GIY-YIG domain-containing protein from an Acidobacteriota bacterium was the target in this work.

Target sequence: MNLYYVYVLASLRRILYIGITGDLEKRLAYHRSFENQNAFTSRYGITRLVYVEEFTDPNQAIAREKQLKGWRRAKKVRLIEQTNRDWLDLAPPTHTVPSPSASQGSTSGSG
Starting binder, an 80-residue minibinder and the first reference: MAKRFLAKATDGDETKVLDVILDGDTVYVRDVNNPDSDRFHQLDAELDEGKSDEEAVFTVMTDLISDVMPNPTVTIEELN

In silico complex, binder last:
């Protein structure tokens, strides 16, 4: 079964970018690469996954991406906040484990 | 009718130059200094009603740049 994703990235100031992919993990890594200065979203910090929808039909995913890109911002914001009121990164690199704030972000990168 | 702007941000020695299209409520942006990108990227940011188009572009570009440039000075020039 192939899965397709329509996703929304946000910067810290909540500038939004809408994308579509068949491999969300690979696509997020592309958006988050410091060494890849060619990706606009990476260069401008639009890297927090704030919303995602999953599809089994790529034509439905394509249609949904086009629909979301045509919405006014207020409607996109309402959609995001229905499931992610606090605008959390839904796929943080190391933040999904309950941790007593010992380290922030990439401090375990040496392993 | 779409309008074009050039946004320039400086912070000491660092400069970013952005080519901007404002089309209704939608902002499209291209980083002039990105050597592999001819493409405009659609962004969605807060556009306040009651602001001029230049003020709206200034706000969006300042928001975009402020996440990656700590103390930017931003200028906007409308193009024909």
């Amino acid at each position: 079964m192939n899965l397709y994703y329509v996703y929304v990235l946000a910067s810290l100031r909540r500038i939004l970018y809408i994308g579509i992919t068949g491999d969300l993990e690979k696509r997020l890594a592309y958006h988050r690469s410091f060494e890849n200065q060619n990706a606009f979203t990476s260069r401008y910090g639009i890297t927090r996954l704030v919303y995602v929808e999953e599809f089994t039909d790529p034509n439905q995913a394509i249609a949904r991406e086009k629909q979301l890109k045509g919405w006014r911002r207020a409607k996109k914001v309402r959609l995001i906040e229905q499931t992610n009121r606090d605008w959390l990164d839904l796929a943080p690199p190391t933040h999904t484990v309950p941790s007593p704030s010992a380290s922030q972000g990439s401090t375990s990168g040496s392993g | 009718m779409a309008k074009r702007f050039l946004a320039k941000a400086t912070d000491g020695d660092e400069t970013k130059v952005l080519d901007v299209i404002l089309d209704g409520d939608t902002v499209y942006v291209r980083d002039v200094n990105n050597p592999d990108s001819d493409r405009f990227h659609q962004l969605d940011a807060e556009l306040d009603e009651g602001k001029s188009d230049e003020e709206a572009v200034f706000t969006v570009m300042t928001d975009l740049i402020s996440d990656v440039m700590p103390n930017p000075t931003v200028t906007i020039e409308e193009l024909n």

Every structure and every binding outcome below came from computation; none was measured in the laboratory.

The first design carried isoleucine in place of Asp36 and glutamate in place of Asp67. What followed for predicted binding was no net effect, and the reference stayed. Asp67, on the binder's helix, had hydrogen-bonded to target Ser11 and formed a salt bridge with target Arg13. Glutamate kept the bond to Ser11 and gained one to the backbone of Arg13. Loop residue 36 had only grazed target Asn38, and isoleucine lost even that. Glutamate retains the acid's negative charge, which probably explains why position 67 tolerated the change.

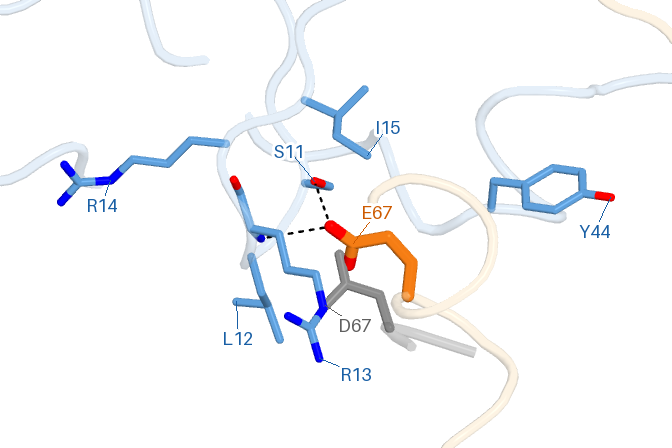
Glutamate in place of Asp67 (old side chain gray, new one orange, target residues blue), near target Ser11, Arg13 and Ile15. Dashes in these pictures mark polar contacts in a single prediction; the discussion ignores those that don't recur across predictions.

The second design combined tyrosine in place of Lys16, glutamate in place of Asp31, serine in place of Ala45 and isoleucine in place of Glu46. It was predicted to be no different from the reference in binding, so nothing was carried forward. Tyr16, on a strand, still packed against target Tyr44, as the lysine had. Glu31, on the next strand, kept its salt bridge with target Arg43 and its hydrogen bond to Tyr44. Ser45, in a loop, gained hydrogen bonds to Arg73 and the backbone of Arg14, while binder Leu18 lost its packing on Tyr44. These gains and losses may have offset one another.

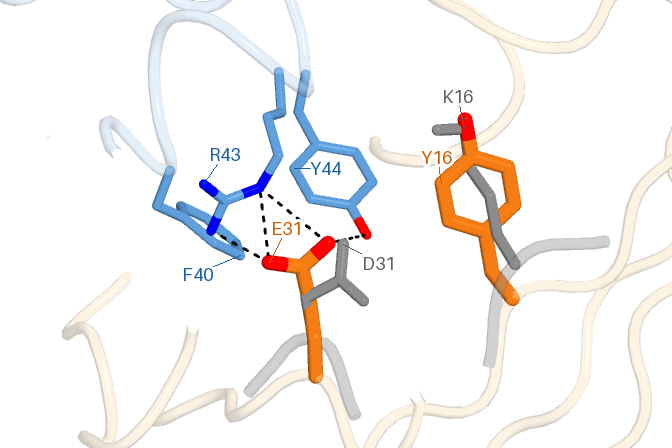
Glutamate in place of Asp31 and tyrosine in place of Lys16, with target Phe40, Arg43 and Tyr44.

The third design had alanine in place of Asn34 and glutamate in place of Leu64. Following these replacements, the binder was predicted to bind the target more weakly, and the reference stayed. Asn34, in a loop, had hydrogen-bonded to the backbone of target Asn38, a bond alanine's side chain cannot make. Leu64, on the helix, had packed against target Ile15 and Tyr44, where a charged glutamate would be expected to fit poorly. The model could not place this variant reliably, and the two effects were not separated.

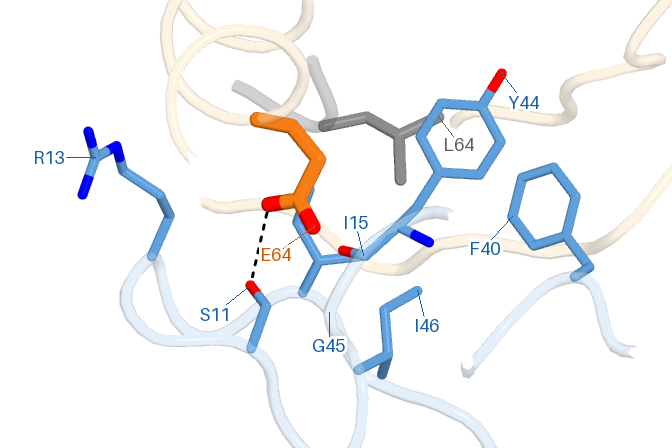
Glutamate in place of Leu64, near target Ile15, Phe40 and Tyr44.

The fourth design made a single replacement, aspartate in place of Asn34. It was annotated as affinity-preserving, again only as a prediction, and the reference did not change. The hydrogen bond to the backbone of target Asn38 disappeared, and a salt bridge with target Arg43 appeared. One polar contact seems to have stood in for the other.

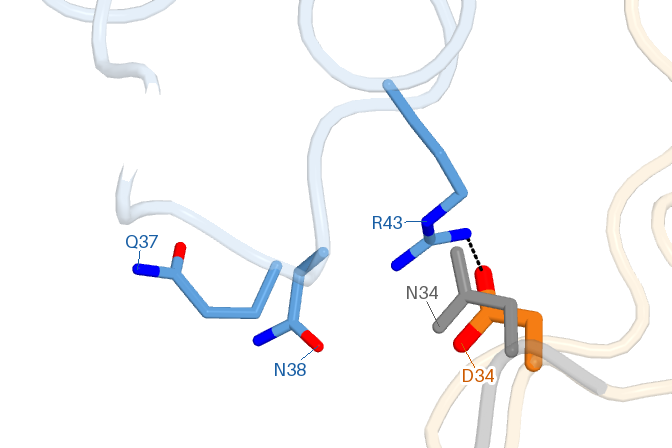
Aspartate in place of Asn34, with target Gln37, Asn38 and Arg43.

The fifth design carried aspartate in place of Asn33, glycine in place of Asp36, alanine in place of Asp63 and phenylalanine in place of Ile65. The expected consequence for binding was no net effect, and the reference was retained. On the helix, Ala63 still packed against target Arg13, and Phe65 settled against Tyr44, which Ile65 had only brushed. The two loop replacements touched the target little or not at all. Binder Asp31 lost its packing on Tyr44, which may have cancelled what the larger aromatic ring at 65 added.

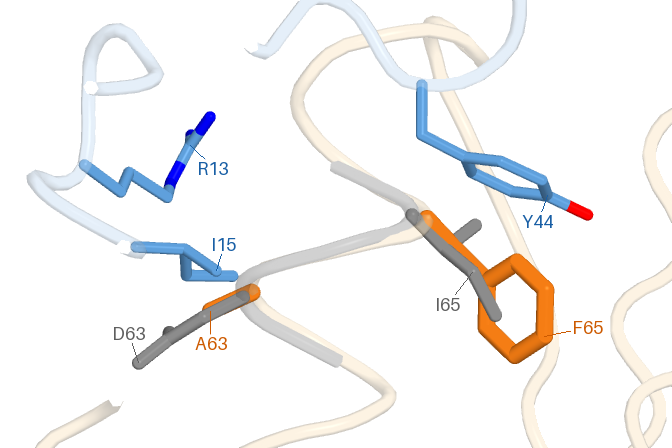
Alanine in place of Asp63 and phenylalanine in place of Ile65, with target Arg13, Ile15 and Tyr44.

The sixth design placed isoleucine in place of Lys16. By prediction it was no different from the reference, which stayed in place. Both side chains packed against target Tyr44 from the strand. Glu46 gained packing on Arg73, while Leu18 lost Tyr44 and Asp31 lost Phe40. A greasy residue can evidently cover the tyrosine here as lysine did, so the positive charge was probably not essential.

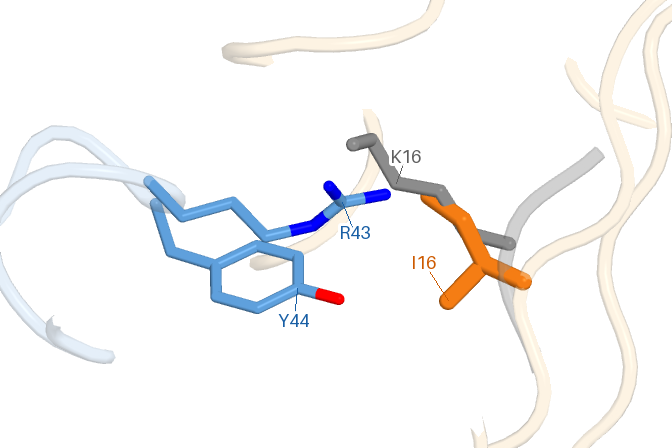
Isoleucine in place of Lys16, with target Arg43 and Tyr44.

The seventh design had tyrosine in place of Asp36 and tryptophan in place of Gln42. With both, the binder was predicted to bind as strongly as before, and neither was kept. Tyr36 packed against target Asn38. Gln42, on a strand, had hydrogen-bonded to the backbone of target Lys69; Trp42 gave up that bond but spread over Tyr17, Ile18 and Lys69. The added surface may have paid for the lost hydrogen bond.

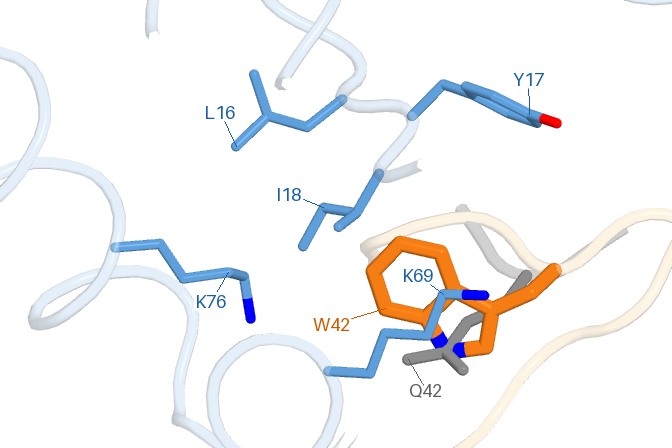
Tryptophan in place of Gln42, with target Tyr17, Ile18 and Lys69.

The eighth design carried tryptophan in place of Leu18 and tyrosine in place of His41. It was computed to be affinity-lowering, and the reference stayed. Leu18 had packed against target Tyr44 and His41 against target Phe40, both from strands. No dependable placement emerged for the variant, so its new contacts cannot be read. Tryptophan is much bulkier than leucine and may have been too large for its site, but the pair was not tested apart.

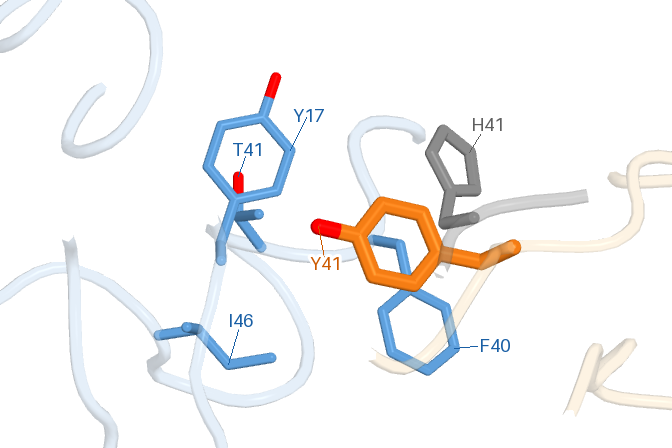
Tyrosine in place of His41, near target Tyr17, Phe40 and Ile46.

The ninth design combined arginine in place of Asp44, serine in place of Ala45, isoleucine in place of Leu64 and isoleucine in place of Ser66. What followed for predicted binding was a large impairment, and the reference stood. Asp44, on a strand, had paired with target Lys76 through a salt bridge and lain against Arg73. Arginine would put positive charge beside positive charge, a likely source of trouble, though the other three replacements could have contributed. The modelled pose was too uncertain to show more.

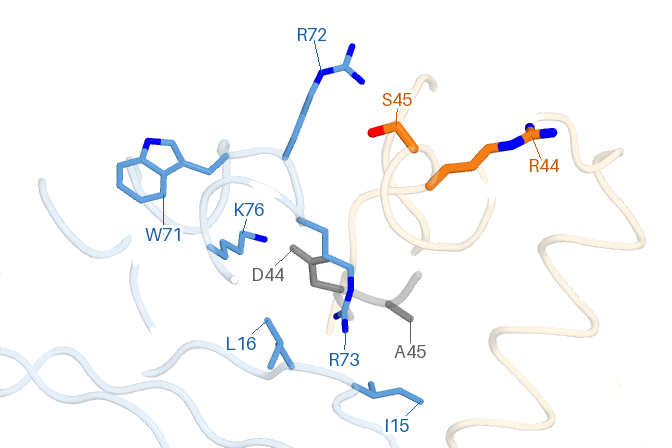
Arginine in place of Asp44 and serine in place of Ala45, laid onto the earlier design's pose, with target Leu16, Arg73 and Lys76.

The tenth design had glycine in place of Asp36 and glycine in place of Ala45. It was predicted to be a far stronger binder than the reference, and it became the new reference. Both loop residues had made only slight contact, residue 36 with target Asn38 and residue 45 with Ile15 and Arg73, and the glycines did the same. The contacts therefore do not explain the gain. Gly36 had also appeared in the fifth design without benefit, which points tentatively towards Gly45 or the pairing.

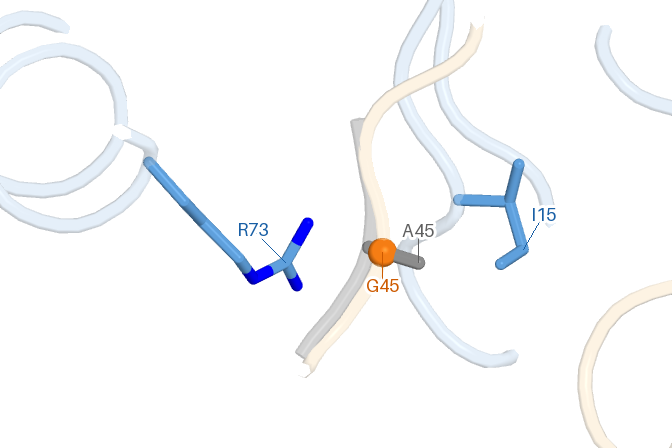
Glycine in place of Ala45, with target Ile15 and Arg73.

The eleventh design, built on that new reference, carried methionine in place of Leu18, isoleucine in place of Val29, asparagine in place of Asp31 and serine in place of Val68. With all four, the binder was predicted to bind far more weakly, and they were dropped. Leu18 and Val68 had packed against target Tyr44, and Val29 against Phe40. Asp31 had held a salt bridge with Arg43, which neutral asparagine cannot form. That loss is a plausible contributor, but the model gave no trustworthy pose and the four were never separated.

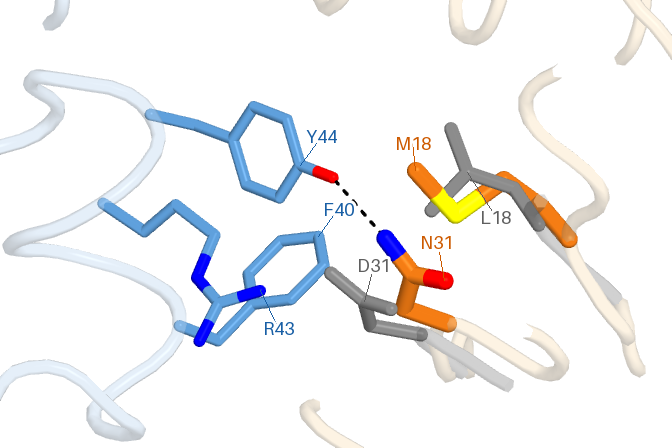
Asparagine in place of Asp31 and methionine in place of Leu18, with target Phe40, Arg43 and Tyr44.

The twelfth design made one replacement, isoleucine in place of Leu43. It was annotated as strongly affinity-enhancing, by prediction, and became the reference. Residue 43, on a strand, kept its packing on target Ile15 but lost Phe40, and Asp31 lost Phe40 too. Contacts fell while the predicted outcome rose sharply, so they offer no explanation.

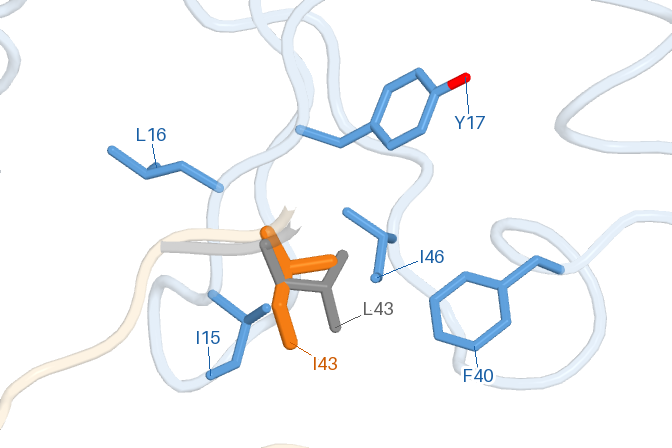
Isoleucine in place of Leu43, with target Ile15, Leu16 and Phe40.

The thirteenth design had leucine in place of Asn34 and alanine in place of Gln42. The modelled result for binding was impairment, and the reference stayed. Leu34 packed against target Asn38, Phe40 and Arg43 but lost the hydrogen bond to the backbone of Asn38. Ala42 lost both the hydrogen bond to the backbone of Lys69 and the packing there. Two polar contacts went without polar replacements, which probably mattered, though the share of each is unknown.

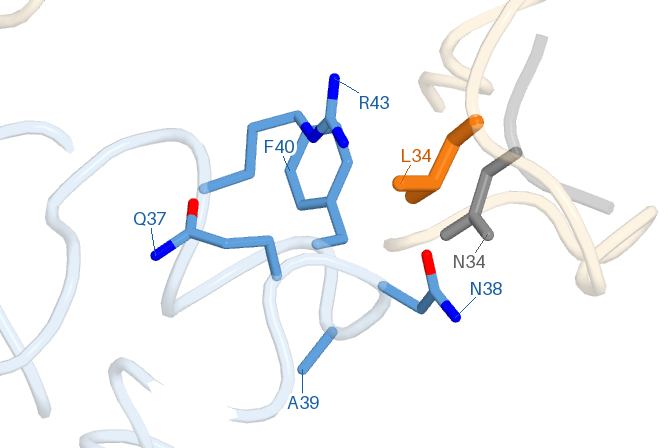
Leucine in place of Asn34, with target Asn38, Phe40 and Arg43.

The fourteenth design placed glutamate in place of Asp19. It was predicted to be no different from the reference in binding, and was not adopted. This strand residue had no steady target contact before or after, and the negative charge was unchanged, so little effect would be expected.

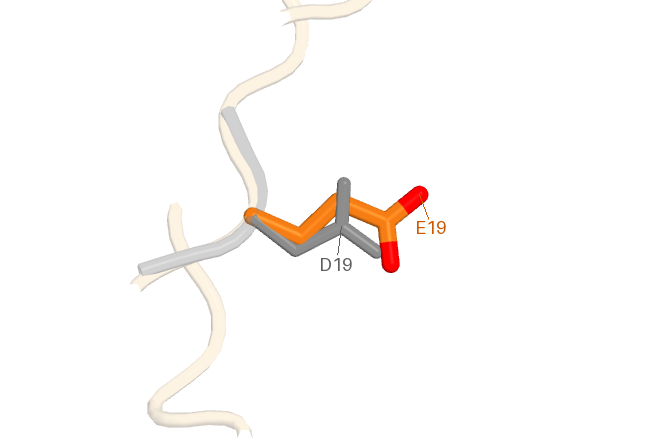
Glutamate in place of Asp19, with no target residue close enough to be drawn.

The fifteenth design combined phenylalanine in place of Leu18 with aspartate in place of Glu46. Following these, the binder was predicted to bind far more weakly, and the reference held. Phe18 still packed against target Tyr44, and Asp46, in a loop, lost a salt bridge with Arg73. Ile43 and Ile65 even gained packing on Phe40 and Tyr44. The contact list did not account for so large a drop.

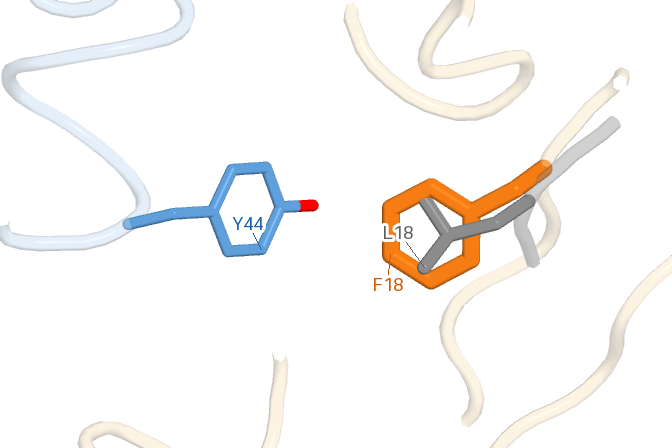
Phenylalanine in place of Leu18, with target Tyr44.

The sixteenth design tested aspartate in place of Glu46 alone. It was computed to be affinity-preserving, and the reference was unchanged. The salt bridge with target Arg73 was lost here too, leaving slight contact, so that bridge seems to have counted for little. The previous drop therefore traces to Phe18, at least when paired with Asp46.

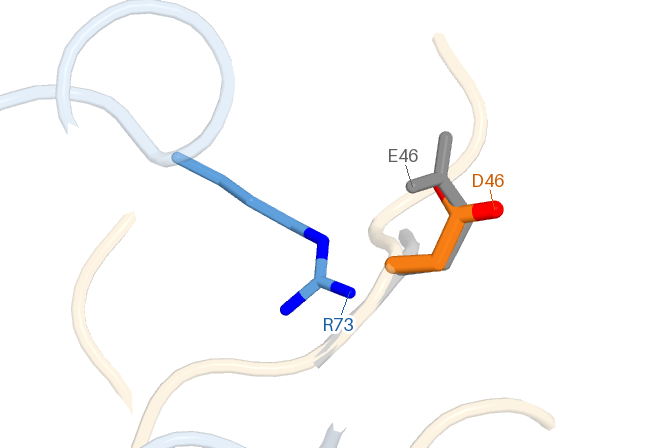
Aspartate in place of Glu46, with target Arg73.

The seventeenth design had methionine in place of Val60 and methionine in place of Val68, both on the helix. For predicted binding, the consequence was no net effect, and the reference remained. Met68 kept Tyr44 and added Gly45, and Ile43 gained Phe40. Elsewhere, Asp44 lost its salt bridge with Arg73 and Asp67 its packing on Arg13. The extra greasy contact was probably offset by those losses.

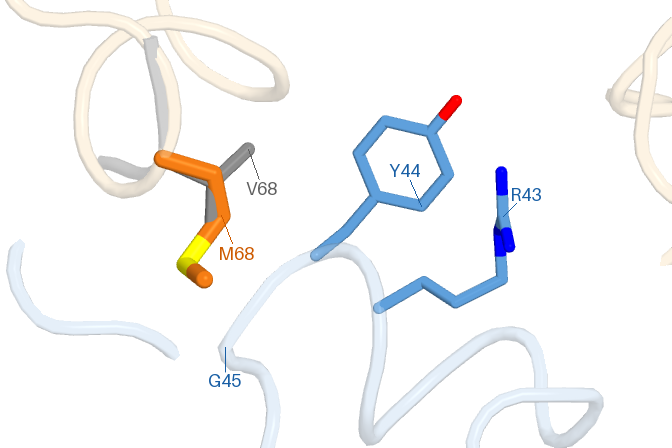
Methionine in place of Val68, with target Arg43, Tyr44 and Gly45.

The eighteenth design carried arginine in place of Lys16, histidine in place of Asp25, glutamate in place of His41 and aspartate in place of Glu46. It was predicted to be a stronger binder than the reference, and took its place. Arg16 still packed against target Tyr44 and gained a hydrogen bond to the backbone of Arg43, despite the like charges nearby. His25, in a loop, exchanged a salt bridge with Arg72 for packing, and Glu41 kept its packing on Phe40. Asp46 had been neutral alone, so the gain probably lay in the other three, with the new hydrogen bond a possible part of it.

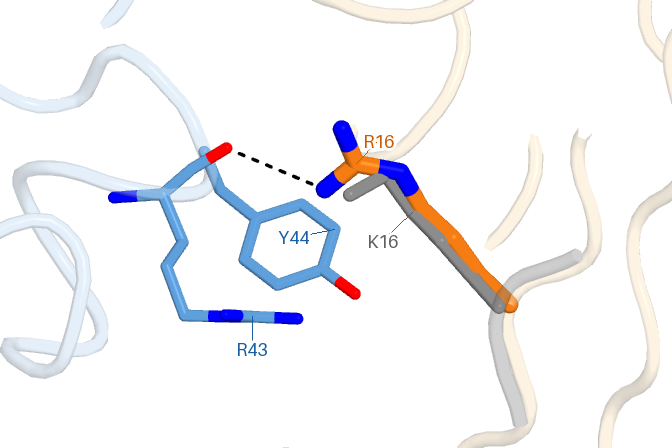
Arginine in place of Lys16, with target Arg43 and Tyr44.

The nineteenth design had leucine in place of Glu54 and alanine in place of Asp63. With these, the binder was predicted to bind as strongly as before, and the reference was kept. Residue 54, on the helix, had no steady target contact either way. Ala63 packed against target Arg13 and Ile15 just as the aspartate had, so the acid's charge was probably dispensable there.

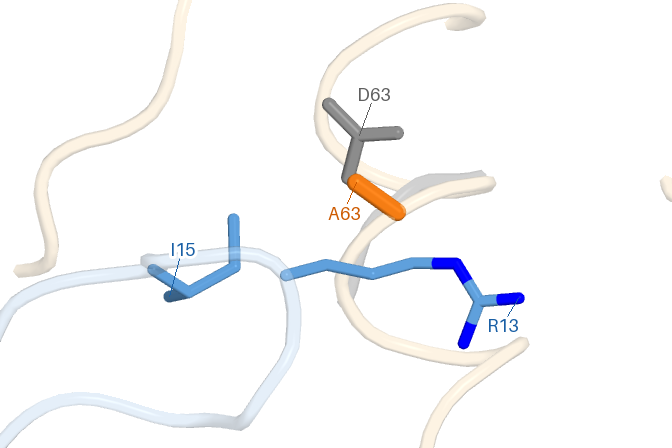
Alanine in place of Asp63, with target Arg13 and Ile15.

The eighteenth design was thus the overall best, predicted to bind far more strongly than the starting binder. It differed by Arg16, His25, Gly36, Glu41, Ile43, Gly45 and Asp46.

Final binder sequence: MAKRFLAKATDGDETRVLDVILDGHTVYVRDVNNPGSDRFEQIDGDLDEGKSDEEAVFTVMTDLISDVMPNPTVTIEELN

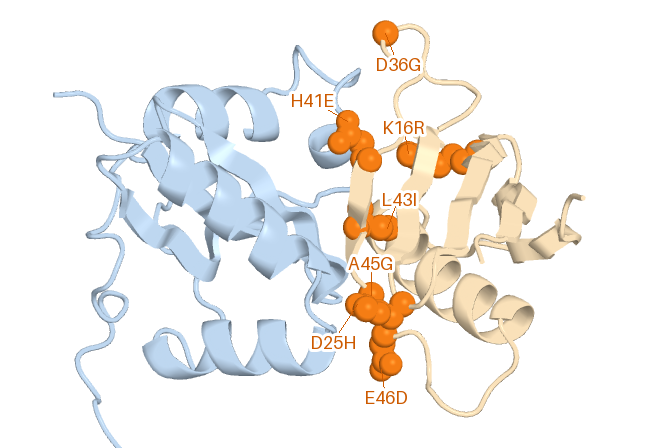
The whole final complex, target pale blue and binder pale orange, with the side chains that differ from the start as orange spheres.

Taken together, the predictions favor a binder that meets this target's greasy patch of Ile15, Phe40 and Tyr44 with fitted nonpolar side chains, and its surrounding arginines and lysines with acids. Leu18 is best left alone: phenylalanine was costly, and tryptophan and methionine appeared only in weakened designs. Isoleucine suits position 43. Leu64 probably needs to stay, since glutamate and isoleucine there both came with losses, though never alone. Position 68 accepted methionine, while serine fell within a failing group.

Among the polar positions, Asp31 and Asp67 face Arg43 and Arg13, and glutamate was tolerated at both. Asp44 faces Arg73 and Lys76, where a positive charge is best avoided. Position 34 wants a polar side chain, asparagine or aspartate. Gln42 can give way to a broad tryptophan, but alanine there is doubtful. Position 16 is permissive, with arginine favored as part of a group. Glycine at loop positions 36 and 45 is favored as a pair, for reasons the contacts do not show. Positions 19, 46, 54 and 63 appear free to vary within the changes tried.